# Side-chain swaps in a minibinder against a Coccomyxa zinc-binding domain protein

The target is the reverse transcriptase zinc-binding domain-containing protein from Coccomyxa sp. Obi.

Target sequence: MTVWRLLHGKLFVGAFTRHIHRSEAAGYTCPHPLCTQEEATLTHVFITCPLAASIWGWFAATWTAVTGEDPPPLSADLLLADDQRQWQPASQLTPLWHRLRLATICQLWASYQRARHQTGAAESAGVVAARLLSSCRKAILGDWRLATVNVRTTSAVLSDWLRGRDPKLTREEFTARWCHRNVFCAVGEGLDAQLSIPWSAQHPVPLPA

Starting binder: MPSEEDVELVRNWIEFMRRMLKAGGPSEEYLEMVLRMAKRFKEMFRDNPELVEELRRLIRMLEEALEEVRRRR

This is the structural model for those sequences.
Amino acid sequence: MTVWRLLHGKLFVGAFTRHIHRSEAAGYTCPHPLCTQEEATLTHVFITCPLAASIWGWFAATWTAVTGEDPPPLSADLLLADDQRQWQPASQLTPLWHRLRLATICQLWASYQRARHQTGAAESAGVVAARLLSSCRKAILGDWRLATVNVRTTSAVLSDWLRGRDPKLTREEFTARWCHRNVFCAVGEGLDAQLSIPWSAQHPVPLPA
Amino acid sequence: MPSEEDVELVRNWIEFMRRMLKAGGPSEEYLEMVLRMAKRFKEMFRDNPELVEELRRLIRMLEEALEEVRRRR
């Protein structure tokens, strides 16, 4: 949980990911069957474990499917530390990049913590990817609610303005963030526009095994 | 005995590591970890000659990258 809170704070994300590059002794071996002799350092958990490699490969394919851009380079500096010296997403795609990259890191960490505590078996990459998609769906729905406050509840919007509050997200910011090429979601037109999340039944990039 | 799923997972891992090396920038520590893992996979999957050859190629790439990193320190 603490790692998750730090990853959500923009102020601390870079410091945490730079810390990951330093090998820290974990005192435990990796719970995944192919890694039984590997120490479960942060570097192993987030990059060198076959689970992590499968998820990042799927992440790169998903990025291309969503944005139409070439896949990001599979560099530990970029993926873990957000080092954009050699590559960066297009500026309009930066919010999506940050959310997808951070969600991926958080799901890898959560999966390792579940396996480490021996309350369940080590999860397959497919299970982790499904959890990642579920977290993306929740984020989309949450952002949609923020983006539709002004449209759906006129008296609530007036009350917020009287109290000096504005919606945190505009409809345009939502569509720029989530609706690129309509892969993660699409929004119809008009005041009663409906949100569609077509991948909830079938993701355009197959889940890893 | 390694399953077909395990073979595919390691093959995907090899491709990921090849891409990581081409993107550049892995630390000495990272390269040592991946090299150790690749050698362990080669032993584990020794009955799969195609995968062993893929792992031999990756090991050569890792050893060259590790040597370069060590010389530049």

All structures and binding outcomes here come from computation, and none is an experimental measurement.

## V34S

Swapping V34S in the binder's second helix gives a predicted loss against the starting design. The valine packs against target T48, whereas serine holds no steady contact. The pose shifts, and binder A23 leaves target S75. A small polar side chain probably cannot replace the nonpolar surface that valine offers T48.

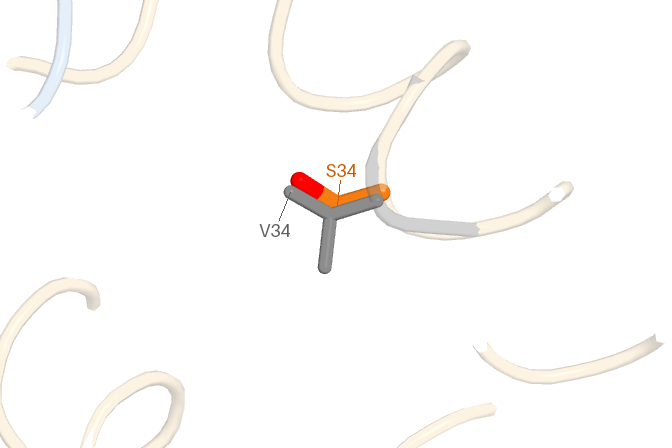
V34S with the old binder laid onto the new pose, the old side chain gray and the new one orange; target residues, blue in the close-ups, are too distant to appear here. The close-ups each come from a single predicted structure, whose polar contacts are dashed; only those that persist from model to model count as bonds in the text.

## M33Q

M33Q, also in helix 2, brings a predicted gain. Methionine lies against target T43 and H44, while glutamine packs on target T48 and hydrogen-bonds to it. The amide has similar reach and adds polar bonding, which plausibly suits this threonine and histidine patch. The gain comes even though binder L9 loses target P50 and binder E29 loses contacts with target S23. This variant becomes the incumbent, the best design so far.

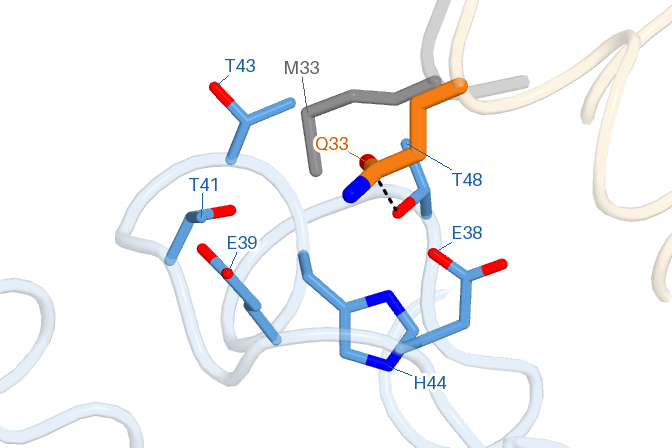
M33Q beside target T43, H44 and T48.

## W13F, M20I and F41Y

Together, W13F and M20I in helix 1 and F41Y in helix 2 produce a predicted loss. Binder F13 still packs on target P50, but without the indole NH it cannot keep tryptophan's hydrogen bond to the target T48 backbone. Position 20 trades target I47 for L74. Binder Y41 keeps phenylalanine's packing on target L34, bonds to its backbone and also reaches P50.

New hydrogen bonds from binder N12 to target S54 and from binder Q33 to target E38 do not rescue the variant. The missing indole bond is a possible cause, though the swaps are not separated. The incumbent stays.

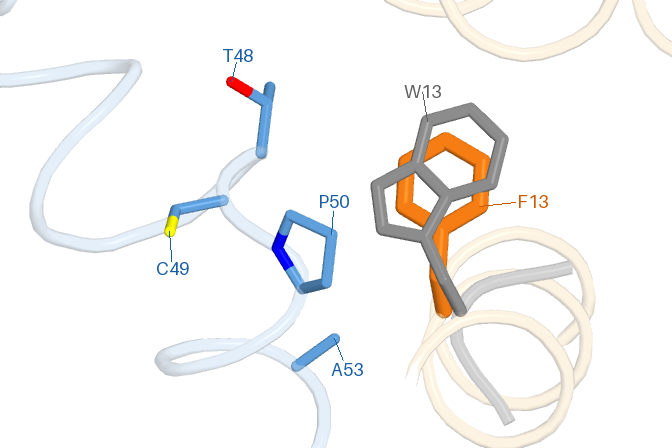
W13F beside target T48, C49, P50 and A53.

## D6E, F16V and F41Y

A large predicted gain follows from combining D6E and F16V in helix 1 with F41Y in helix 2. Binder D6 packs on target L34, which E6 only grazes. Binder F16 spans target A53, W56 and L74, while V16 meets just A53. Tyrosine at 41 keeps the ring against L34 and adds a hydrogen bond to its backbone, and binder Q33 gains a bond to target H44.

The added bonds may outweigh the reduced packing, or valine may let the helix seat more comfortably, but no single swap can be credited. All three are carried forward with M33Q in the new incumbent.

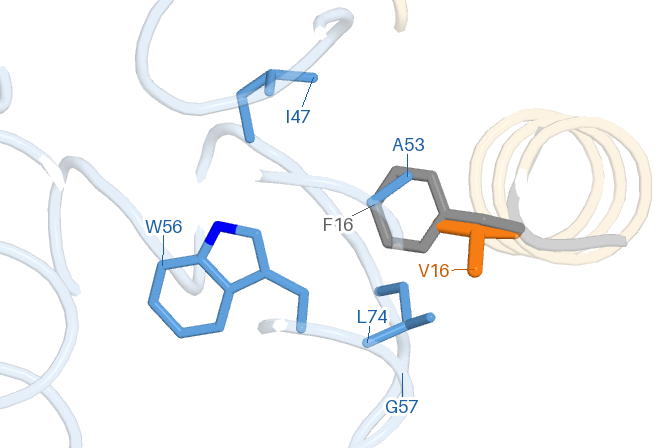
F16V among target I47, A53, W56, G57 and L74.

## G25L, Q33L and M37Y

The variant with G25L in the binder's loop and Q33L and M37Y in helix 2 suffers a large predicted loss. It has no reliable pose, so only the old contacts offer clues. In the incumbent, G25 brushes target D77, Q33 bonds to target H44 and T48, and M37 packs on target E38, H44 and T48. Leucine cannot make glutamine's bonds, tyrosine may crowd the methionine site, and replacing glycine may strain the loop. None of the swaps is kept.

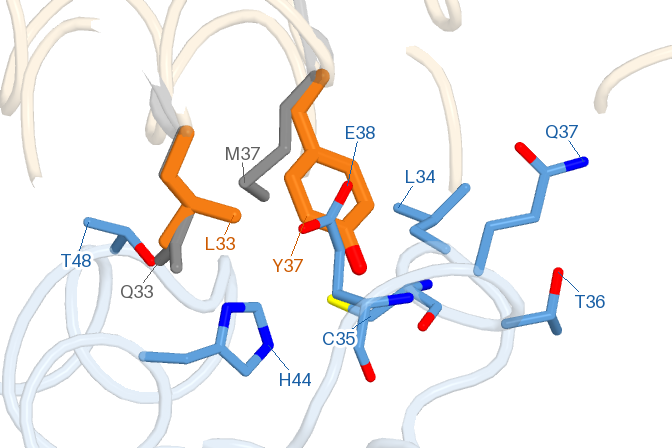
M37Y and Q33L laid onto the incumbent's pose, near target E38, H44 and T48.

## R19I, M20D and A23V

R19I, M20D and A23V, all late in helix 1, also amount to a large predicted loss. Binder I19 keeps arginine's contact with target L74 and adds P73. Binder V23 stays on target S75 and gains a backbone hydrogen bond to Q86. Aspartate at 20 gives up methionine's packing on target I47 and L74, instead touching S75 and bonding to the A76 backbone.

Elsewhere, binder W13 reaches target A53 and V16 reaches L74, while binder Q33 gains a bond to target E38 but stops packing on T48. Despite the many new contacts, a charge in place of methionine beside a hydrophobic patch is a likely cost. The incumbent is retained.

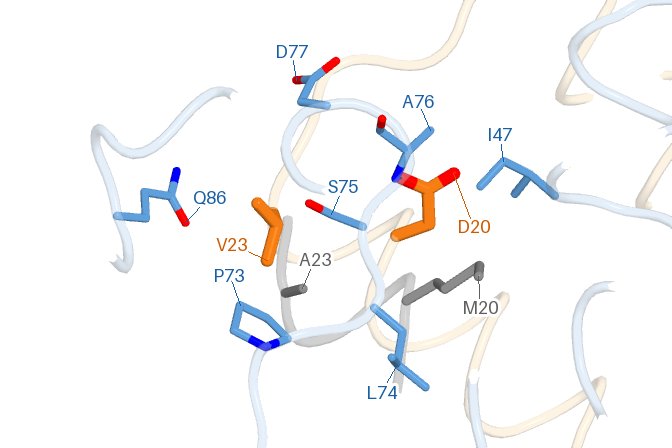
M20D and A23V near target I47, L74, S75, A76 and Q86.

## W13E

On its own, W13E in helix 1 causes a large predicted loss. Tryptophan covers target P50 and donates a hydrogen bond to the T48 backbone, and without it the model cannot place the binder with confidence. Glutamate offers neither a ring nor a side-chain donor, which suggests that the indole anchors this part of the interface. W13 stays.

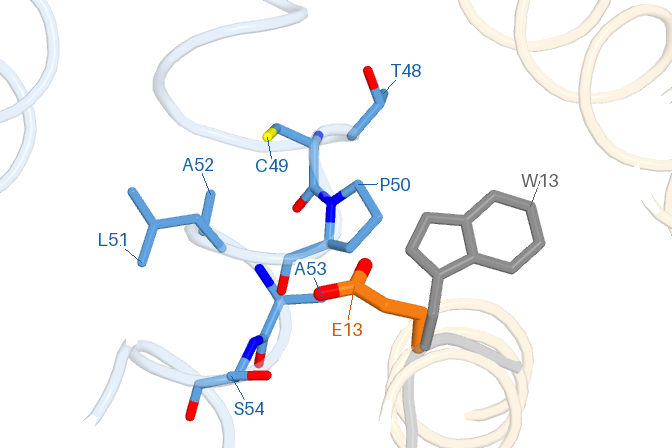
W13E laid onto the incumbent's pose, beside target T48, P50 and A53.

## W13F, R19Q and M20I

The helix 1 swaps W13F, R19Q and M20I yield a large predicted loss. No dependable pose emerges. The replaced residues supply the bond to the target T48 backbone and the packing on target P50, I47 and L74. W13F and M20I have now appeared together in losses from two different incumbents, which casts suspicion on the pair without separating them or clearing R19Q. The variant is dropped.

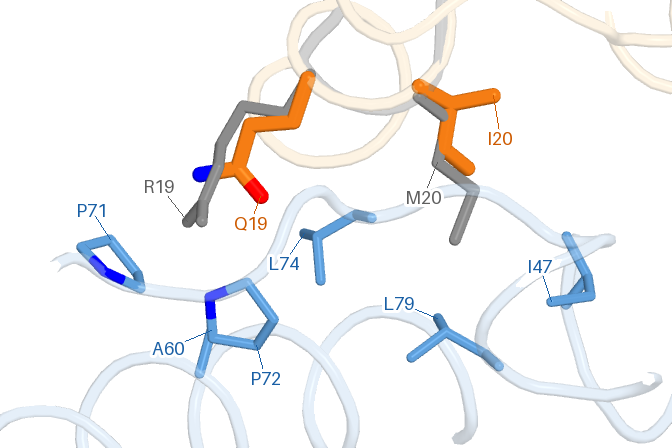
M20I and R19Q laid onto the incumbent's pose, near target I47, P72 and L74.

## M20I, E29S and Q33E

Pairing M20I in helix 1 with E29S and Q33E in helix 2 results in a predicted loss. Binder I20 keeps target L74 but loses I47, perhaps because the branched side chain lacks methionine's reach, and binder V16 picks up L74. Neither residue at 29 holds a steady contact. Binder E33 preserves the bonds to target H44 and T48, but loses the packing there and puts a negative charge near target E38. Either reduced packing or repulsion could contribute. The incumbent holds.

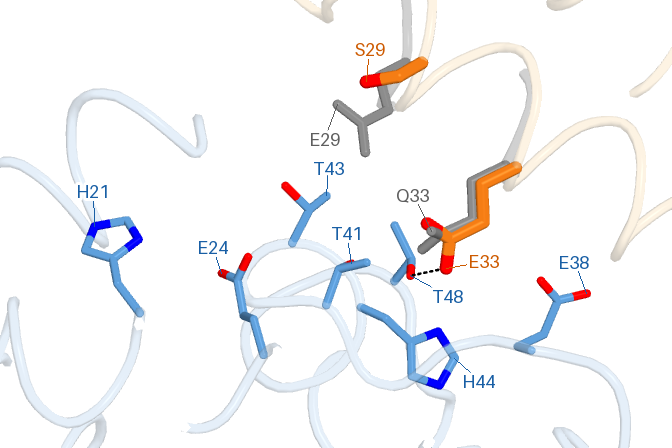
Q33E and E29S near target E24, E38, H44 and T48.

## V16L, Q33N and R36Q

With V16L in helix 1 and Q33N and R36Q in helix 2, the predicted loss is large. Binder L16 adds target L74 to the A53 contact. The shorter N33 bonds to target E38 and T48, but loses the H44 bond and glutamine's packing. Binder R36 forms a salt bridge with target E38, while the neutral Q36 finds no lasting partner. The weakened hold of helix 2 is a plausible explanation, and none of these swaps goes forward.

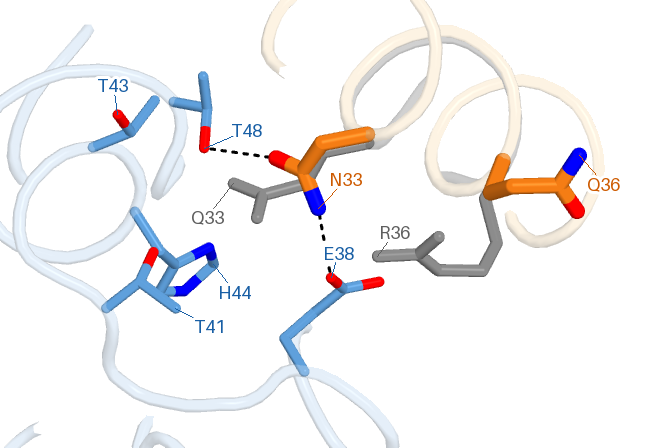
Q33N and R36Q near target E38, H44 and T48.

## Y41V

The single swap Y41V in helix 2 leads to a large predicted loss. Tyrosine packs on target L34 and bonds to its backbone, whereas the valine variant lacks a trustworthy pose. Valine is probably too short to span the gap, and it has no hydroxyl. This supports keeping Y41, although it does not measure tyrosine's advantage over the original phenylalanine.

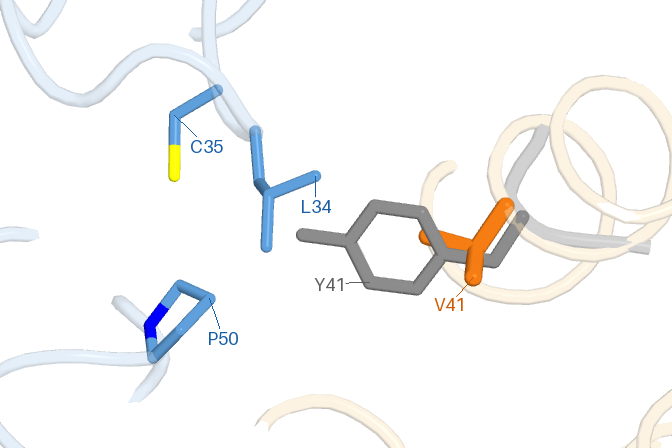
Y41V laid onto the incumbent's pose, beside target L34, C35 and P50.

## G24K

G24K, in the binder's loop, leaves predicted binding essentially unchanged. Glycine only skims target S75, and lysine rests against target Q86. The new contact is probably too peripheral to matter, and the incumbent keeps G24.

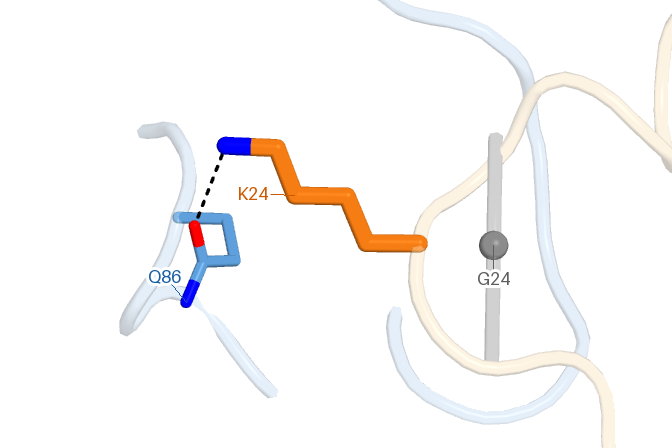
G24K beside target Q86.

## V16M, E29S and Q33E

V16M in helix 1 with E29S and Q33E in helix 2 gives no clear predicted gain or loss. Binder M16 extends from target A53 to G57 and L74, and position 29 again has no stable partner. Binder E33 still sits near the like charge of target E38, but here keeps both its bonds and its packing on H44 and T48.

The earlier variant with E29S and Q33E carried M20I instead of V16M and showed a predicted loss. M20I may therefore be costly, or M16 may offset a penalty from the shared swaps. The incumbent is unchanged.

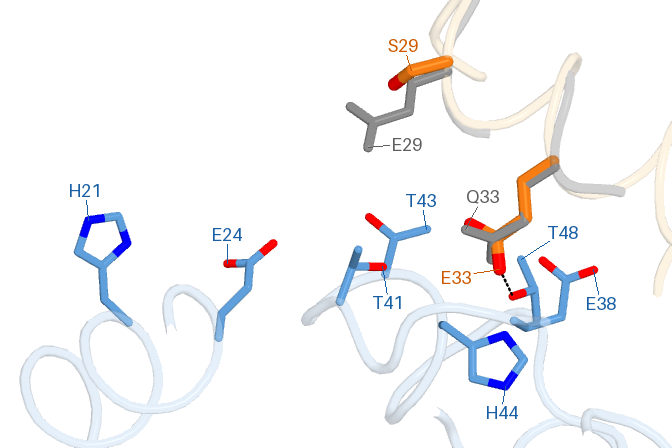
Q33E and E29S with target E38, T43, H44 and T48.

## V16I, M20G and R40F

V16I and M20G in helix 1, joined by R40F in helix 2, incur a large predicted loss. The binder adopts a different pose. Its I16 meets target D83 instead of A53, and G20 retains none of methionine's packing on target I47 and L74. Binder F40, unable to form arginine's salt bridge with target E38, lies against the target's F16, I20, F46 and W109. Removing contacts from both helices may release the original pose, and the new hydrophobic site does not compensate. The swaps are discarded.

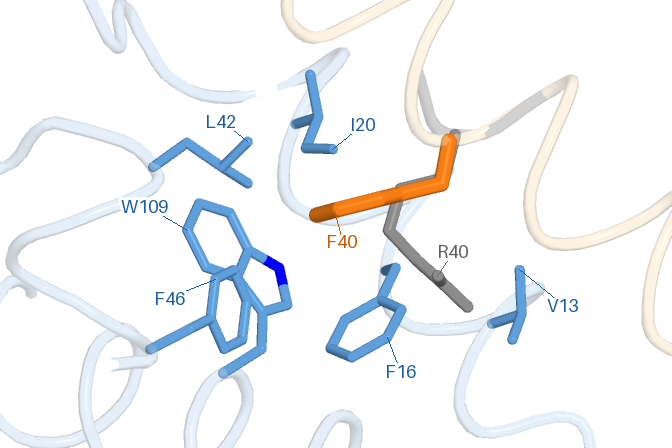
R40F with the old binder laid onto the new pose, among the target's F16, I20, F46 and W109.

## R19Y, E29N and Q33F

A large predicted loss accompanies R19Y in helix 1 with E29N and Q33F in helix 2. The binder's placement is too uncertain to assign new contacts. In the incumbent, R19 packs on target L74, E29 has no steady partner, and Q33 bonds to target H44 and T48. Like leucine earlier, phenylalanine at 33 cannot form those bonds, though neither swap is tested alone. The incumbent remains.

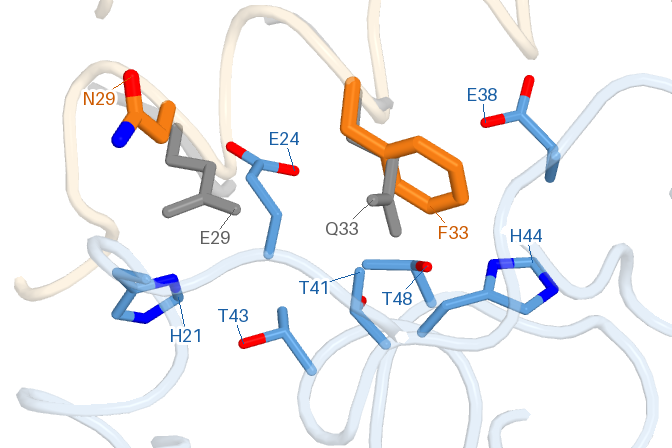
Q33F and E29N laid onto the incumbent's pose, near target E38, H44 and T48.

## The final design

The best design carries D6E, F16V, M33Q and F41Y. It shows a large predicted gain over the start, and its interface is modelled with confidence.

Final binder: MPSEEEVELVRNWIEVMRRMLKAGGPSEEYLEQVLRMAKRYKEMFRDNPELVEELRRLIRMLEEALEEVRRRR

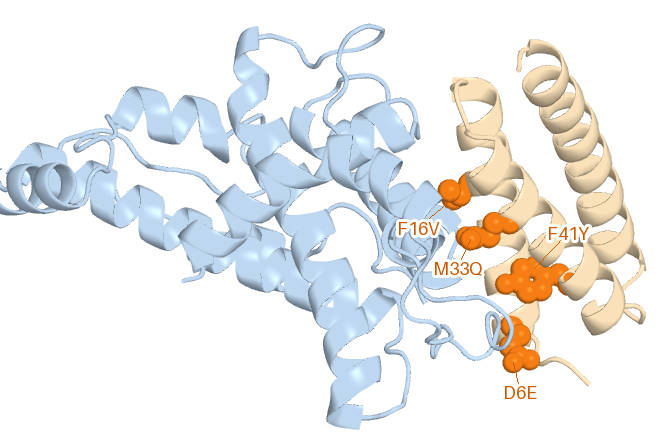
The final complex, with the target pale blue, the binder pale orange and the side chains that differ from the start as orange spheres.

## What the predictions favor

The predictions favor a binder that surrounds target T48 with packing and hydrogen bonds. Binder W13 bonds to its backbone and covers P50, Q33 bonds to T48 and H44, and M17, Y30, V34 and M37 pack around it. Target L34 is met by binder L9 and Y41, whose long aromatic side chain also reaches the backbone. Single swaps support tryptophan over glutamate at 13, glutamine over methionine at 33, valine over serine at 34 and tyrosine over valine at 41.

Evidence from combined swaps is less direct. It favors binder M20 against target I47 and L74, and binder R36 and R40 opposite target E38. Position 16 accommodates valine or methionine against target A53, and glutamate at 33 can be tolerated. Lysine at loop position 24 makes little difference.

The changes to avoid are those that remove the indole at 13, put nonpolar or shorter side chains at 33, replace methionine at 20 or neutralize the arginines facing E38. Extra contacts elsewhere do not make up for such changes in these predictions.